# Fitting a nanobody to a bacterial DUF433 domain-containing protein

A glutamate on a helix stands out at this site on the target, a bacterial DUF433 domain-containing protein: the starting nanobody's CDR2 loop hydrogen-bonds to it through both backbone and side chain. All structures and binding outcomes here are computed, not measured.

Target sequence: MSNTPNSEPLSRLRELVTSDPEIMRGTPVFKGTRIPVDLVADMLAQGATAQEILEGYPPLSEEMISLAPLHTLVLPMQRNPNRPDPRPALP

Starting nanobody: QVQLVESGGGLVQPRGSLRLSCAASGFTDRILLTSWYRQAPGKEREMVSTIFSLRGSTNYSDSVKGRFTISRDNAKNTVYLHMNSLKPEDTAVYYCNALLVGSNPWGQGTQVTVSS

Predicted structure:
């Protein structure tokens, strides 16, 4: 577990996620994988357990899976007008 | 729904120890992680420690690392914060927070006061 100056769950999630234009057109994925954060969040929302996801996606860690719902809760497209002005980021 | 109740706060001398409890009730098998936060008067609420439900991984803020330990008793649906080597700057209201898929509930807090 990383010992960072800010180990707050949202900050930790941001450290575990990358957006690279060369990877899935900038779709946020967990670092070291090509697995979208929103895919994991959606599986949890649809009733998958963290254990089932861990078993089905071996590159993921417990931390990645458990934190994924924060990506959905914090950055809803419709309810956050304070987001930085996004380019049409995911054509 | 999940409800969280903190307990175990109190007045303690510097270098003393205290154990806080966060008892969870309701649909507790859906909790993905549980965190302790604290808020001193006039300051922003800050994260103290987190424990993940599936495998028990833990995180600590730098200000408490080496002094505080978070643990979980699954049979009692309770998360503990074991605080050692307490300092006056640890004085705060301590809050428990849980992350579930659709919600992020808070407890009402328990006061910890460290003074000589």
């Amino acid at each position: 577990m990383s010992n960072t100056p800010n180990s707050e769950p949202l900050s930790r999630l941001r450290e575990l996620v990358t957006s690279d234009p060369e990877i899935m057109r900038g779709t946020p994925v967990f670092k070291g994988t090509r697995i979208p954060v929103d895919l994991v969040a959606d599986m949890l929302a649809q009733g998958a357990t963290a254990q089932e996801i861990l078993e089905g996606y071996p590159p993921l860690s417990e931390e990645m899976i458990s934190l994924a719902p924060l990506h959905t809760l914090v950055l809803p497209m419709q309810r956050n007008p304070n987001r930085p002005d996004p380019r049409p980021a995911l054509p | 729904q999940v409800q969280l109740v903190e307990s175990g706060g109190g007045l303690v001398q510097p270098r003393g120890s205290l154990r806080l409890s966060c008892a969870a009730s309701g649909f507790t098998d859906r909790i993905l992680l549980t965190s302790w936060y604290r808020q001193a008067p006039g300051k922003e609420r800050e994260m103290v420690s987190t424990i993940f439900s599936l495998r028990g991984s833990t995180n600590y803020s730098d200000s408490v690392k080496g002094r505080f330990t978070i643990s979980r008793d699954n049979a009692k649906n309770t998360v503990y914060l074991h605080m050692n080597s307490l300092k006056p700057e640890d004085t705060a209201v301590y809050y428990c927070n849980a992350l579930l898929v659709g919600s992020n509930p808070w407890g009402q807090g328990t006061q910890v006061t460290v003074s000589s």

Numbering is sequential along each chain, not by an antibody scheme. The glutamate is target Glu62. Nearby, the binder's CDR1 meets target Ser66, Leu67 and Pro69, its CDR3 covers target Leu44, Ala45 and Leu70, and its framework reaches target Ser7 and Glu8.

Every mutation is in the binder. Each mutant is built on and compared with the reference, meaning the best design so far.

## 1. Leu32→Ile

Leu32→Ile is worth a look, because it is predicted to impair binding severely. Leu32 in CDR1 rests against target Ser66 and Pro69, whereas the isoleucine mutant cannot be placed reliably. The residues are equal in size, so branching next to the backbone may be the problem. Leucine stays.

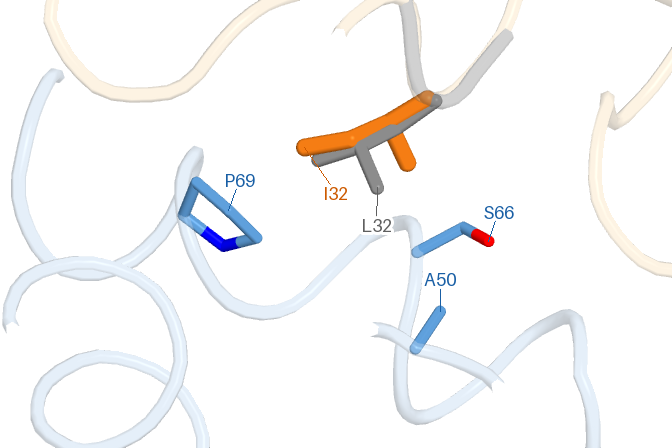
Leu32→Ile overlaid on the earlier pose, with the old side chain gray, the new one orange, and target Ala50, Ser66 and Pro69 blue. Here and below, any dashes link polar atoms that lie close in one sampled model; the discussion ignores those that don't recur across predictions.

## 2. Phe52→Tyr

For Phe52→Tyr, the predicted effect on binding is favorable. Either ring at this CDR2 position lies against target Glu62, Glu63, Ser66 and Leu67, so no new partner explains the gain. Plausibly the hydroxyl suits this largely polar patch while the ring preserves the packing. Tyr52 is carried forward.

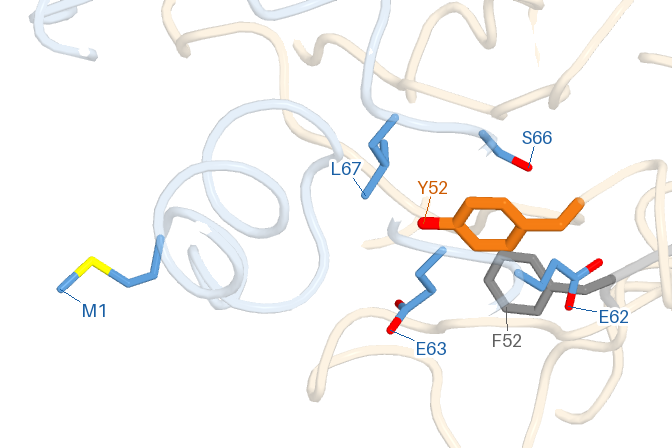
Phe52→Tyr with target Glu62, Glu63, Ser66 and Leu67.

## 3. Leu54→Val

Once Leu54→Val is in place, the binder is predicted to bind about as before. Valine keeps target Ala50 and Gln51 and the backbone hydrogen bond to Glu62, but no longer reaches the target's own Leu54. The pose shifts and binder Ser57 gains a backbone hydrogen bond to target Glu62, perhaps compensating. The reference keeps leucine.

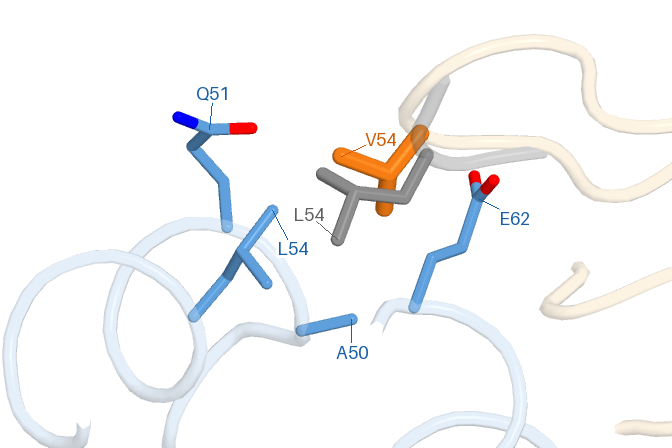
Binder Leu54→Val with target Ala50, Gln51, Leu54 and Glu62.

## 4. Tyr52→Arg

Note that Tyr52→Arg is expected to weaken the complex greatly. Arginine might look attractive beside target Glu62 and Glu63, yet no dependable binding mode emerges. A flexible, charged chain probably cannot replace a ring that also covers target Ser66 and Leu67. Tyr52 remains.

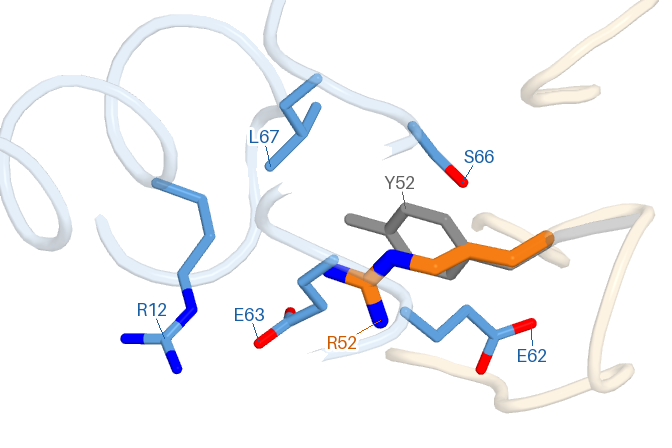
Tyr52→Arg overlaid on the earlier pose, with target Arg12, Glu62, Glu63, Ser66 and Leu67.

## 5. Asn59→His

With Asn59→His, predicted binding goes up. In the reference, this CDR2 asparagine hydrogen-bonds to target Glu63; histidine gives up that bond and leans on target Ser7. Its ring may fill the space beside the target's N-terminal loop well enough to outweigh the loss. His59 joins the reference.

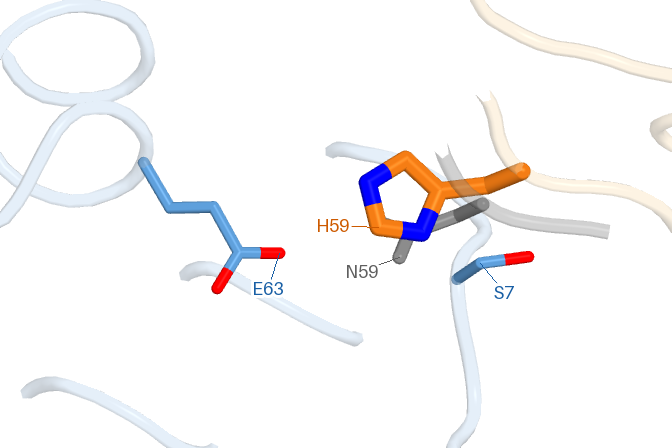
Asn59→His with target Ser7 and Glu63.

## 6. Arg55→Ser

Given Arg55→Ser, the mutant is expected to roughly equal the reference. Serine keeps the backbone hydrogen bond to target Glu62 and replaces arginine's packing with a side-chain hydrogen bond.

The rest of CDR2 adjusts. Binder Leu54 gains a backbone bond to Glu62 but leaves target Leu54, while binder Tyr52 loses its packing against Glu62 and Ser57 its bond to it. The changes appear to cancel, and Arg55 is kept.

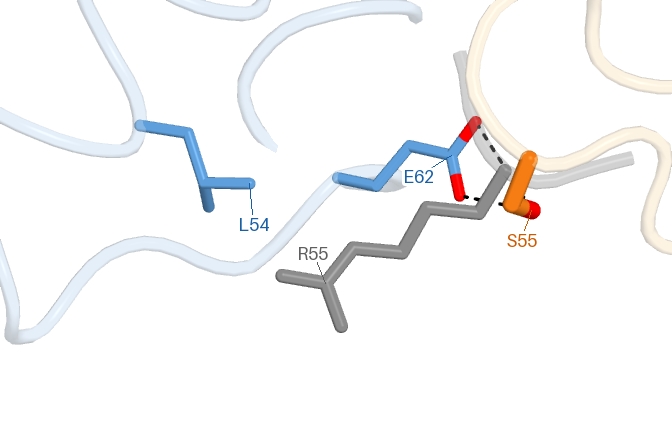
Arg55→Ser with target Leu54 and Glu62.

## 7. Asn104→Ser

Asn104→Ser merits a look, because it hardly moves predicted binding. This CDR3 asparagine only grazes target Leu70, Leu73 and Leu90, and serine grazes just Leu73. Binder Val101 picks up target Pro69 without evident benefit. Position 104 seems peripheral, and the reference is unchanged.

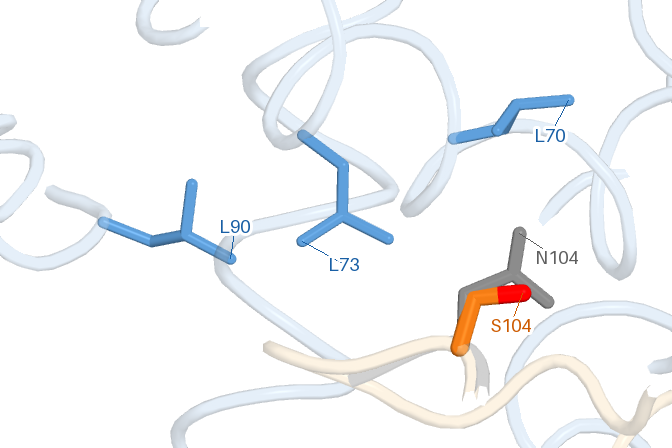
Asn104→Ser with target Leu70, Leu73 and Leu90.

## 8. Val101→Ala + Gly102→Asp + Asn104→Ser

For Val101→Ala + Gly102→Asp + Asn104→Ser, the binding prediction is favorable. Alanine retains valine's contacts with target Leu44 and Ala45, while the new residues at 102 and 104 only brush target Leu73. In CDR1, Arg30 now lies against target Gly47 and hydrogen-bonds to its backbone, and Leu32 reaches target Leu44.

A smaller residue at 101 may let CDR1 settle closer, but only Asn104→Ser has been tested alone, so no single mutation earns the credit. All three are carried forward.

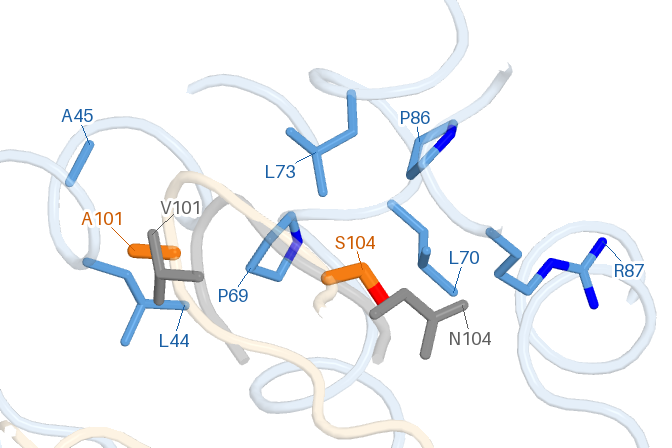
Val101→Ala + Asn104→Ser with target Leu44, Ala45, Pro69, Leu70 and Leu73.

## 9. Leu54→Pro

Once Leu54→Pro is introduced, the binder is predicted to hold the target far more loosely. Leucine sits against target Ala50, Gln51, Leu54 and Glu62; with proline, the complex has no trustworthy arrangement. Since valine was tolerated, proline's constrained backbone and missing amide hydrogen are likelier causes than its shorter reach. Leucine stays.

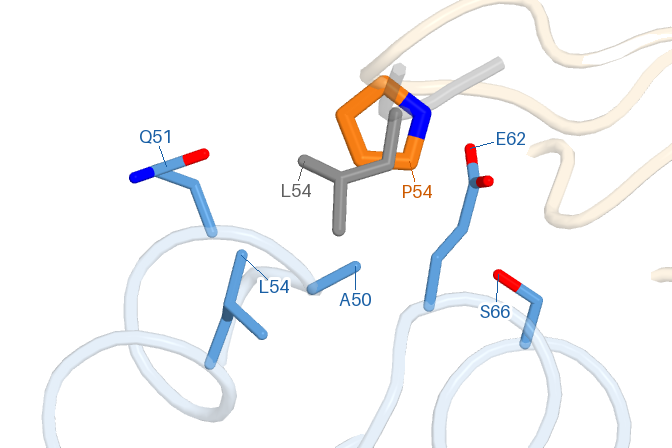
Binder Leu54→Pro overlaid on the earlier pose, with target Ala50, Gln51, Leu54 and Glu62.

## 10. Tyr52→Phe + His59→Asn + Ala101→Val

Tyr52→Phe + His59→Asn + Ala101→Val is expected to weaken the complex sharply. Each restored starting residue keeps the same target partners, so the visible differences lie elsewhere. Binder Arg30 loses its hold on target Gly47, and the two chains' Leu54 residues separate.

New backbone hydrogen bonds, from binder Leu54 to target Glu62 and binder Tyr60 to target Ser7, apparently do not make up for this. The blame cannot be divided among the reversions, and none is kept.

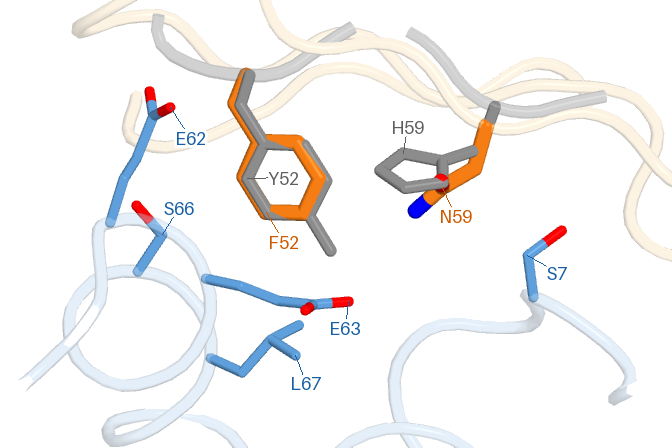
Tyr52→Phe + His59→Asn with target Ser7, Glu62, Glu63, Ser66 and Leu67.

## 11. Tyr52→Pro + Arg55→Asn + Leu100→Arg

With Tyr52→Pro + Arg55→Asn + Leu100→Arg, predicted binding drops steeply, and the binder's placement becomes uncertain. In the reference, Tyr52 and Arg55 both engage target Glu62, while Leu100 only skims target Pro69 and Leu73. Trading the ring for proline is a reasonable suspect, though it is not isolated here. The set is discarded.

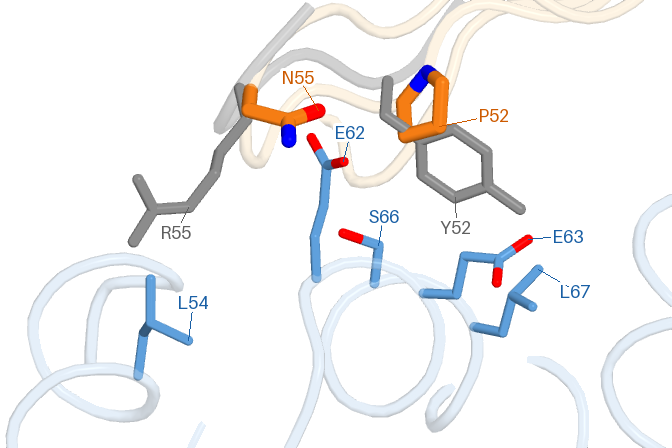
Tyr52→Pro + Arg55→Asn overlaid on the earlier pose, with target Leu54, Glu62, Glu63, Ser66 and Leu67.

## 12. Leu99→Glu

Given Leu99→Glu, the mutant is expected to fall far short of the reference. Leu99 in CDR3 makes a hydrophobic contact with target Leu70, and the glutamate version yields no convincing complex. Burying a carboxylate against leucine would strip away its water with little in return, a likely explanation. Leu99 is retained.

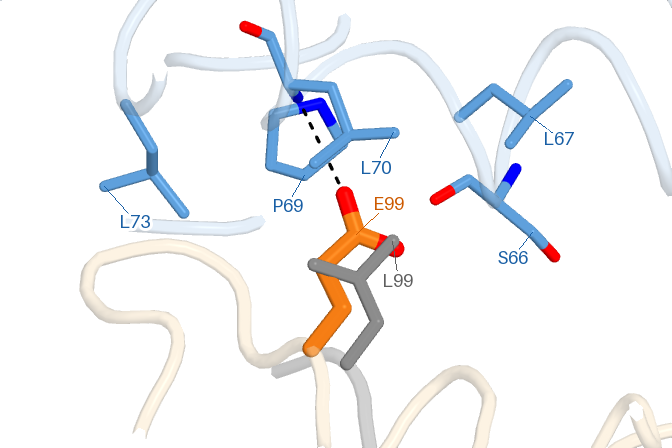
Leu99→Glu with target Ser66, Leu67, Pro69, Leu70 and Leu73.

## 13. Tyr52→Met

Tyr52→Met deserves a look, because it impairs modelled binding. Methionine still meets target Glu62 and Glu63 but misses Ser66 and Leu67. Binder Ser57 loses its hydrogen bond to Glu62, and binder Leu54 trades its contact with target Leu54 for a backbone bond to Glu62. An aromatic ring seems better shaped to span this helix face, and tyrosine stays.

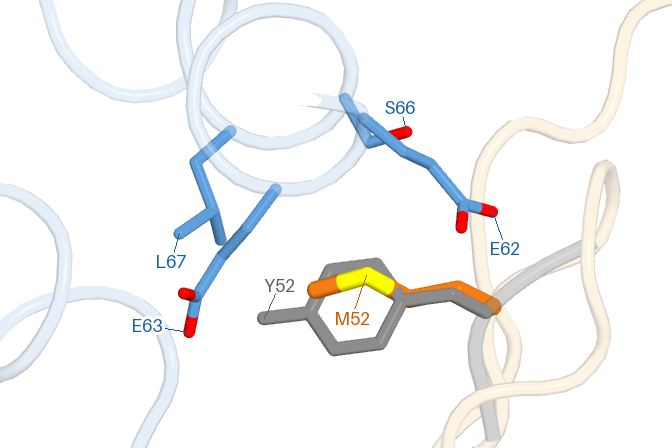
Tyr52→Met with target Glu62, Glu63, Ser66 and Leu67.

## 14. Asn97→Asp

For Asn97→Asp, the computed effect on binding is strongly unfavorable. Neither residue, at the base of CDR3, touches the target consistently, and the only loss is the packing of binder Tyr37 against target Glu8. That hardly explains so large a drop. A new negative charge near target Asp85 is one possible cause. Asn97 remains.

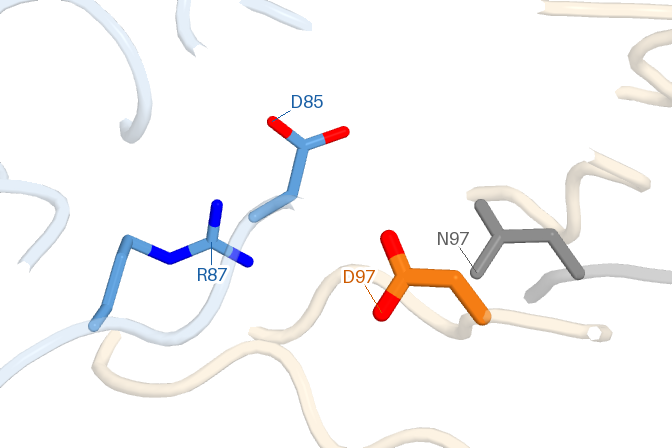
Asn97→Asp with target Asp85 and Arg87.

## 15. Gly56→Asn

Once Gly56→Asn is made, the binder is expected to bind much as before. Both residues have only glancing contact with target Glu62, suggesting that a side chain at this CDR2 position points mostly into solvent. The reference keeps glycine.

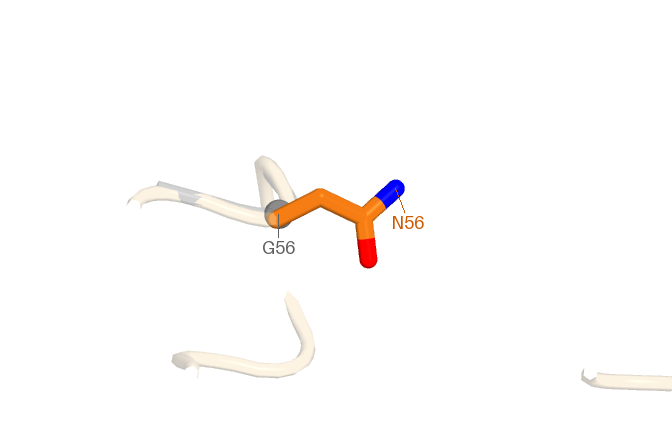
Gly56→Asn, with no target residue close enough to draw.

## 16. Leu99→Met

Note that Leu99→Met is expected to weaken the complex. Methionine still contacts target Leu70, and binder Leu54 gains a backbone hydrogen bond to target Glu62, so the contacts do not explain the loss. The penalty is milder than with glutamate, suggesting that hydrophobicity matters here and leucine's branched shape adds to the fit. Leucine stays.

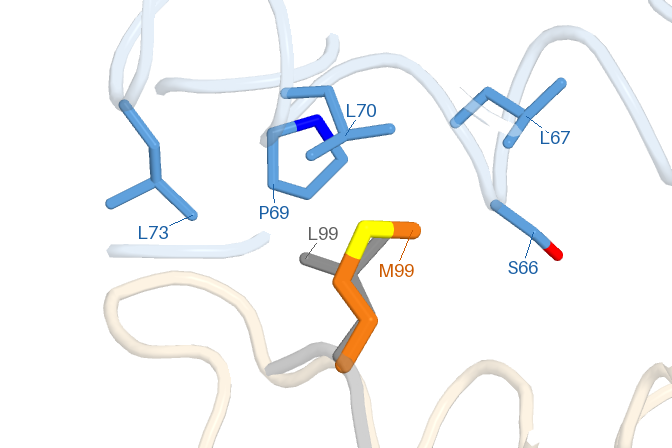
Leu99→Met with target Ser66, Leu67, Pro69, Leu70 and Leu73.

## 17. Gly56→Tyr

With Gly56→Tyr, predicted binding stays about level. Even this large ring does no more than skim target Glu62, as glycine does. Together with the asparagine result, this implies spare room but little to grip. The mutation is not kept.

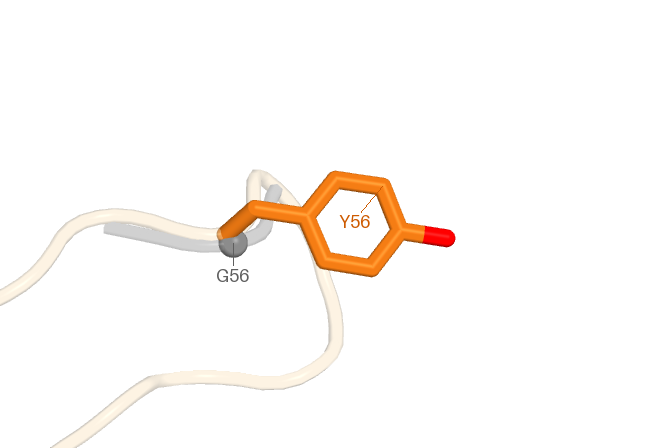
Gly56→Tyr, with no target residue near enough to show.

## 18. Arg55→Glu + His59→Glu + Ala101→Ser

Given Arg55→Glu + His59→Glu + Ala101→Ser, binding is expected to fall well below the reference, and no reliable docking emerges. The original residues meet target Glu62, Ser7 and the Leu44/Ala45 patch, respectively. Added carboxylates may be repelled by target Glu62 and Glu63, and serine may suit the nonpolar patch poorly, but these effects cannot be separated. None of the three is kept.

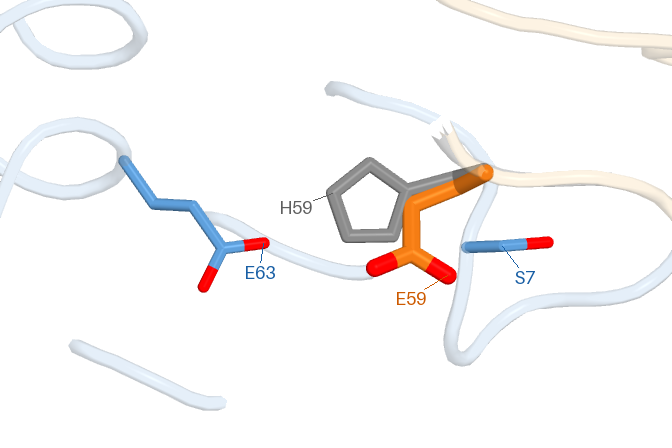
His59→Glu overlaid on the earlier pose, with target Ser7 and Glu63.

## 19. Ala101→Leu

Ala101→Leu is worth examining, because it is predicted to impair binding badly. Leucine keeps target Leu44 but loses Ala45. Although binder Leu99 gains target Leu67, CDR1 lets go in places: Arg30 leaves target Gly47 and Leu32 leaves target Leu44. The Arg30 contact is also absent with valine at 101, supporting the idea that bulk here props CDR1 away. Ala101 stays.

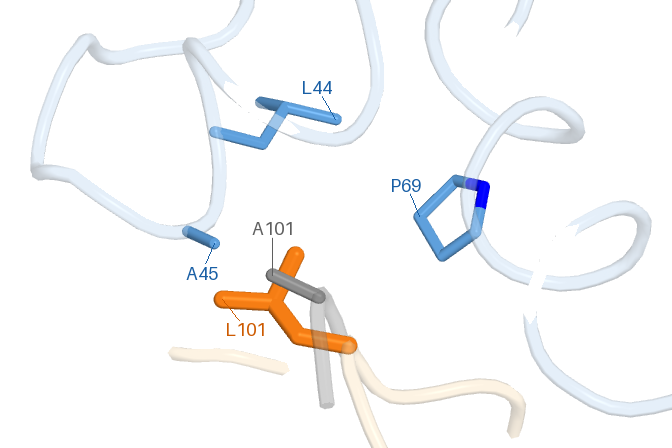
Ala101→Leu with target Leu44, Ala45 and Pro69.

## What this target wants from a binder

The best design overall is mutant 8, carrying Phe52→Tyr + Asn59→His + Val101→Ala + Gly102→Asp + Asn104→Ser. It is predicted to bind far better than the start, and its interface is modelled with confidence.

Final sequence: QVQLVESGGGLVQPRGSLRLSCAASGFTDRILLTSWYRQAPGKEREMVSTIYSLRGSTHYSDSVKGRFTISRDNAKNTVYLHMNSLKPEDTAVYYCNALLADSSPWGQGTQVTVSS

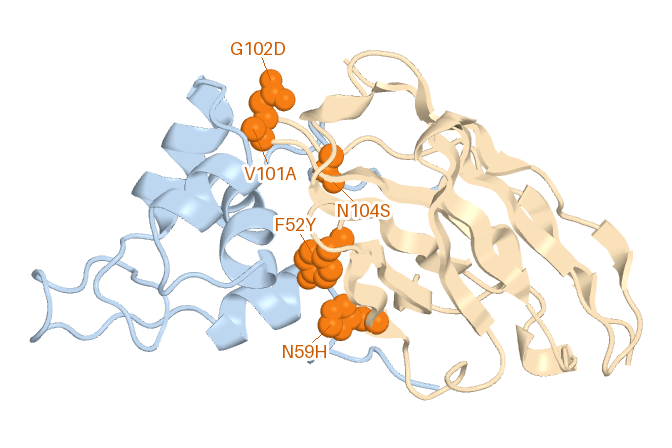
The final complex, with the target pale blue, the binder pale orange, and side chains that differ from the start as orange spheres.

In CDR2, the predictions favor an aromatic residue at 52, preferably tyrosine, spanning target Glu62, Glu63, Ser66 and Leu67. They also favor leucine or valine at 54 and histidine at 59, while the backbone of binder residue 55 and the Ser57 side chain hydrogen-bond to Glu62.

On the target's nonpolar surface, they favor binder Leu32 against Leu44 and Pro69, binder Leu99 against Leu70, and a small alanine at 101 against Leu44 and Ala45. In that arrangement, binder Arg30 hydrogen-bonds to the backbone of target Gly47 and Ala48. Framework residues Tyr37, Met47, Tyr95 and Trp106, untested here, hold the loops near the target's two ends.

Binder positions 55, 56 and 104 accept the single substitutions tried, without predicted gain. The predictions argue against isoleucine at 32, non-aromatic residues at 52, proline at 54, negative charge at 97 or 99, methionine at 99, and bulk at 101.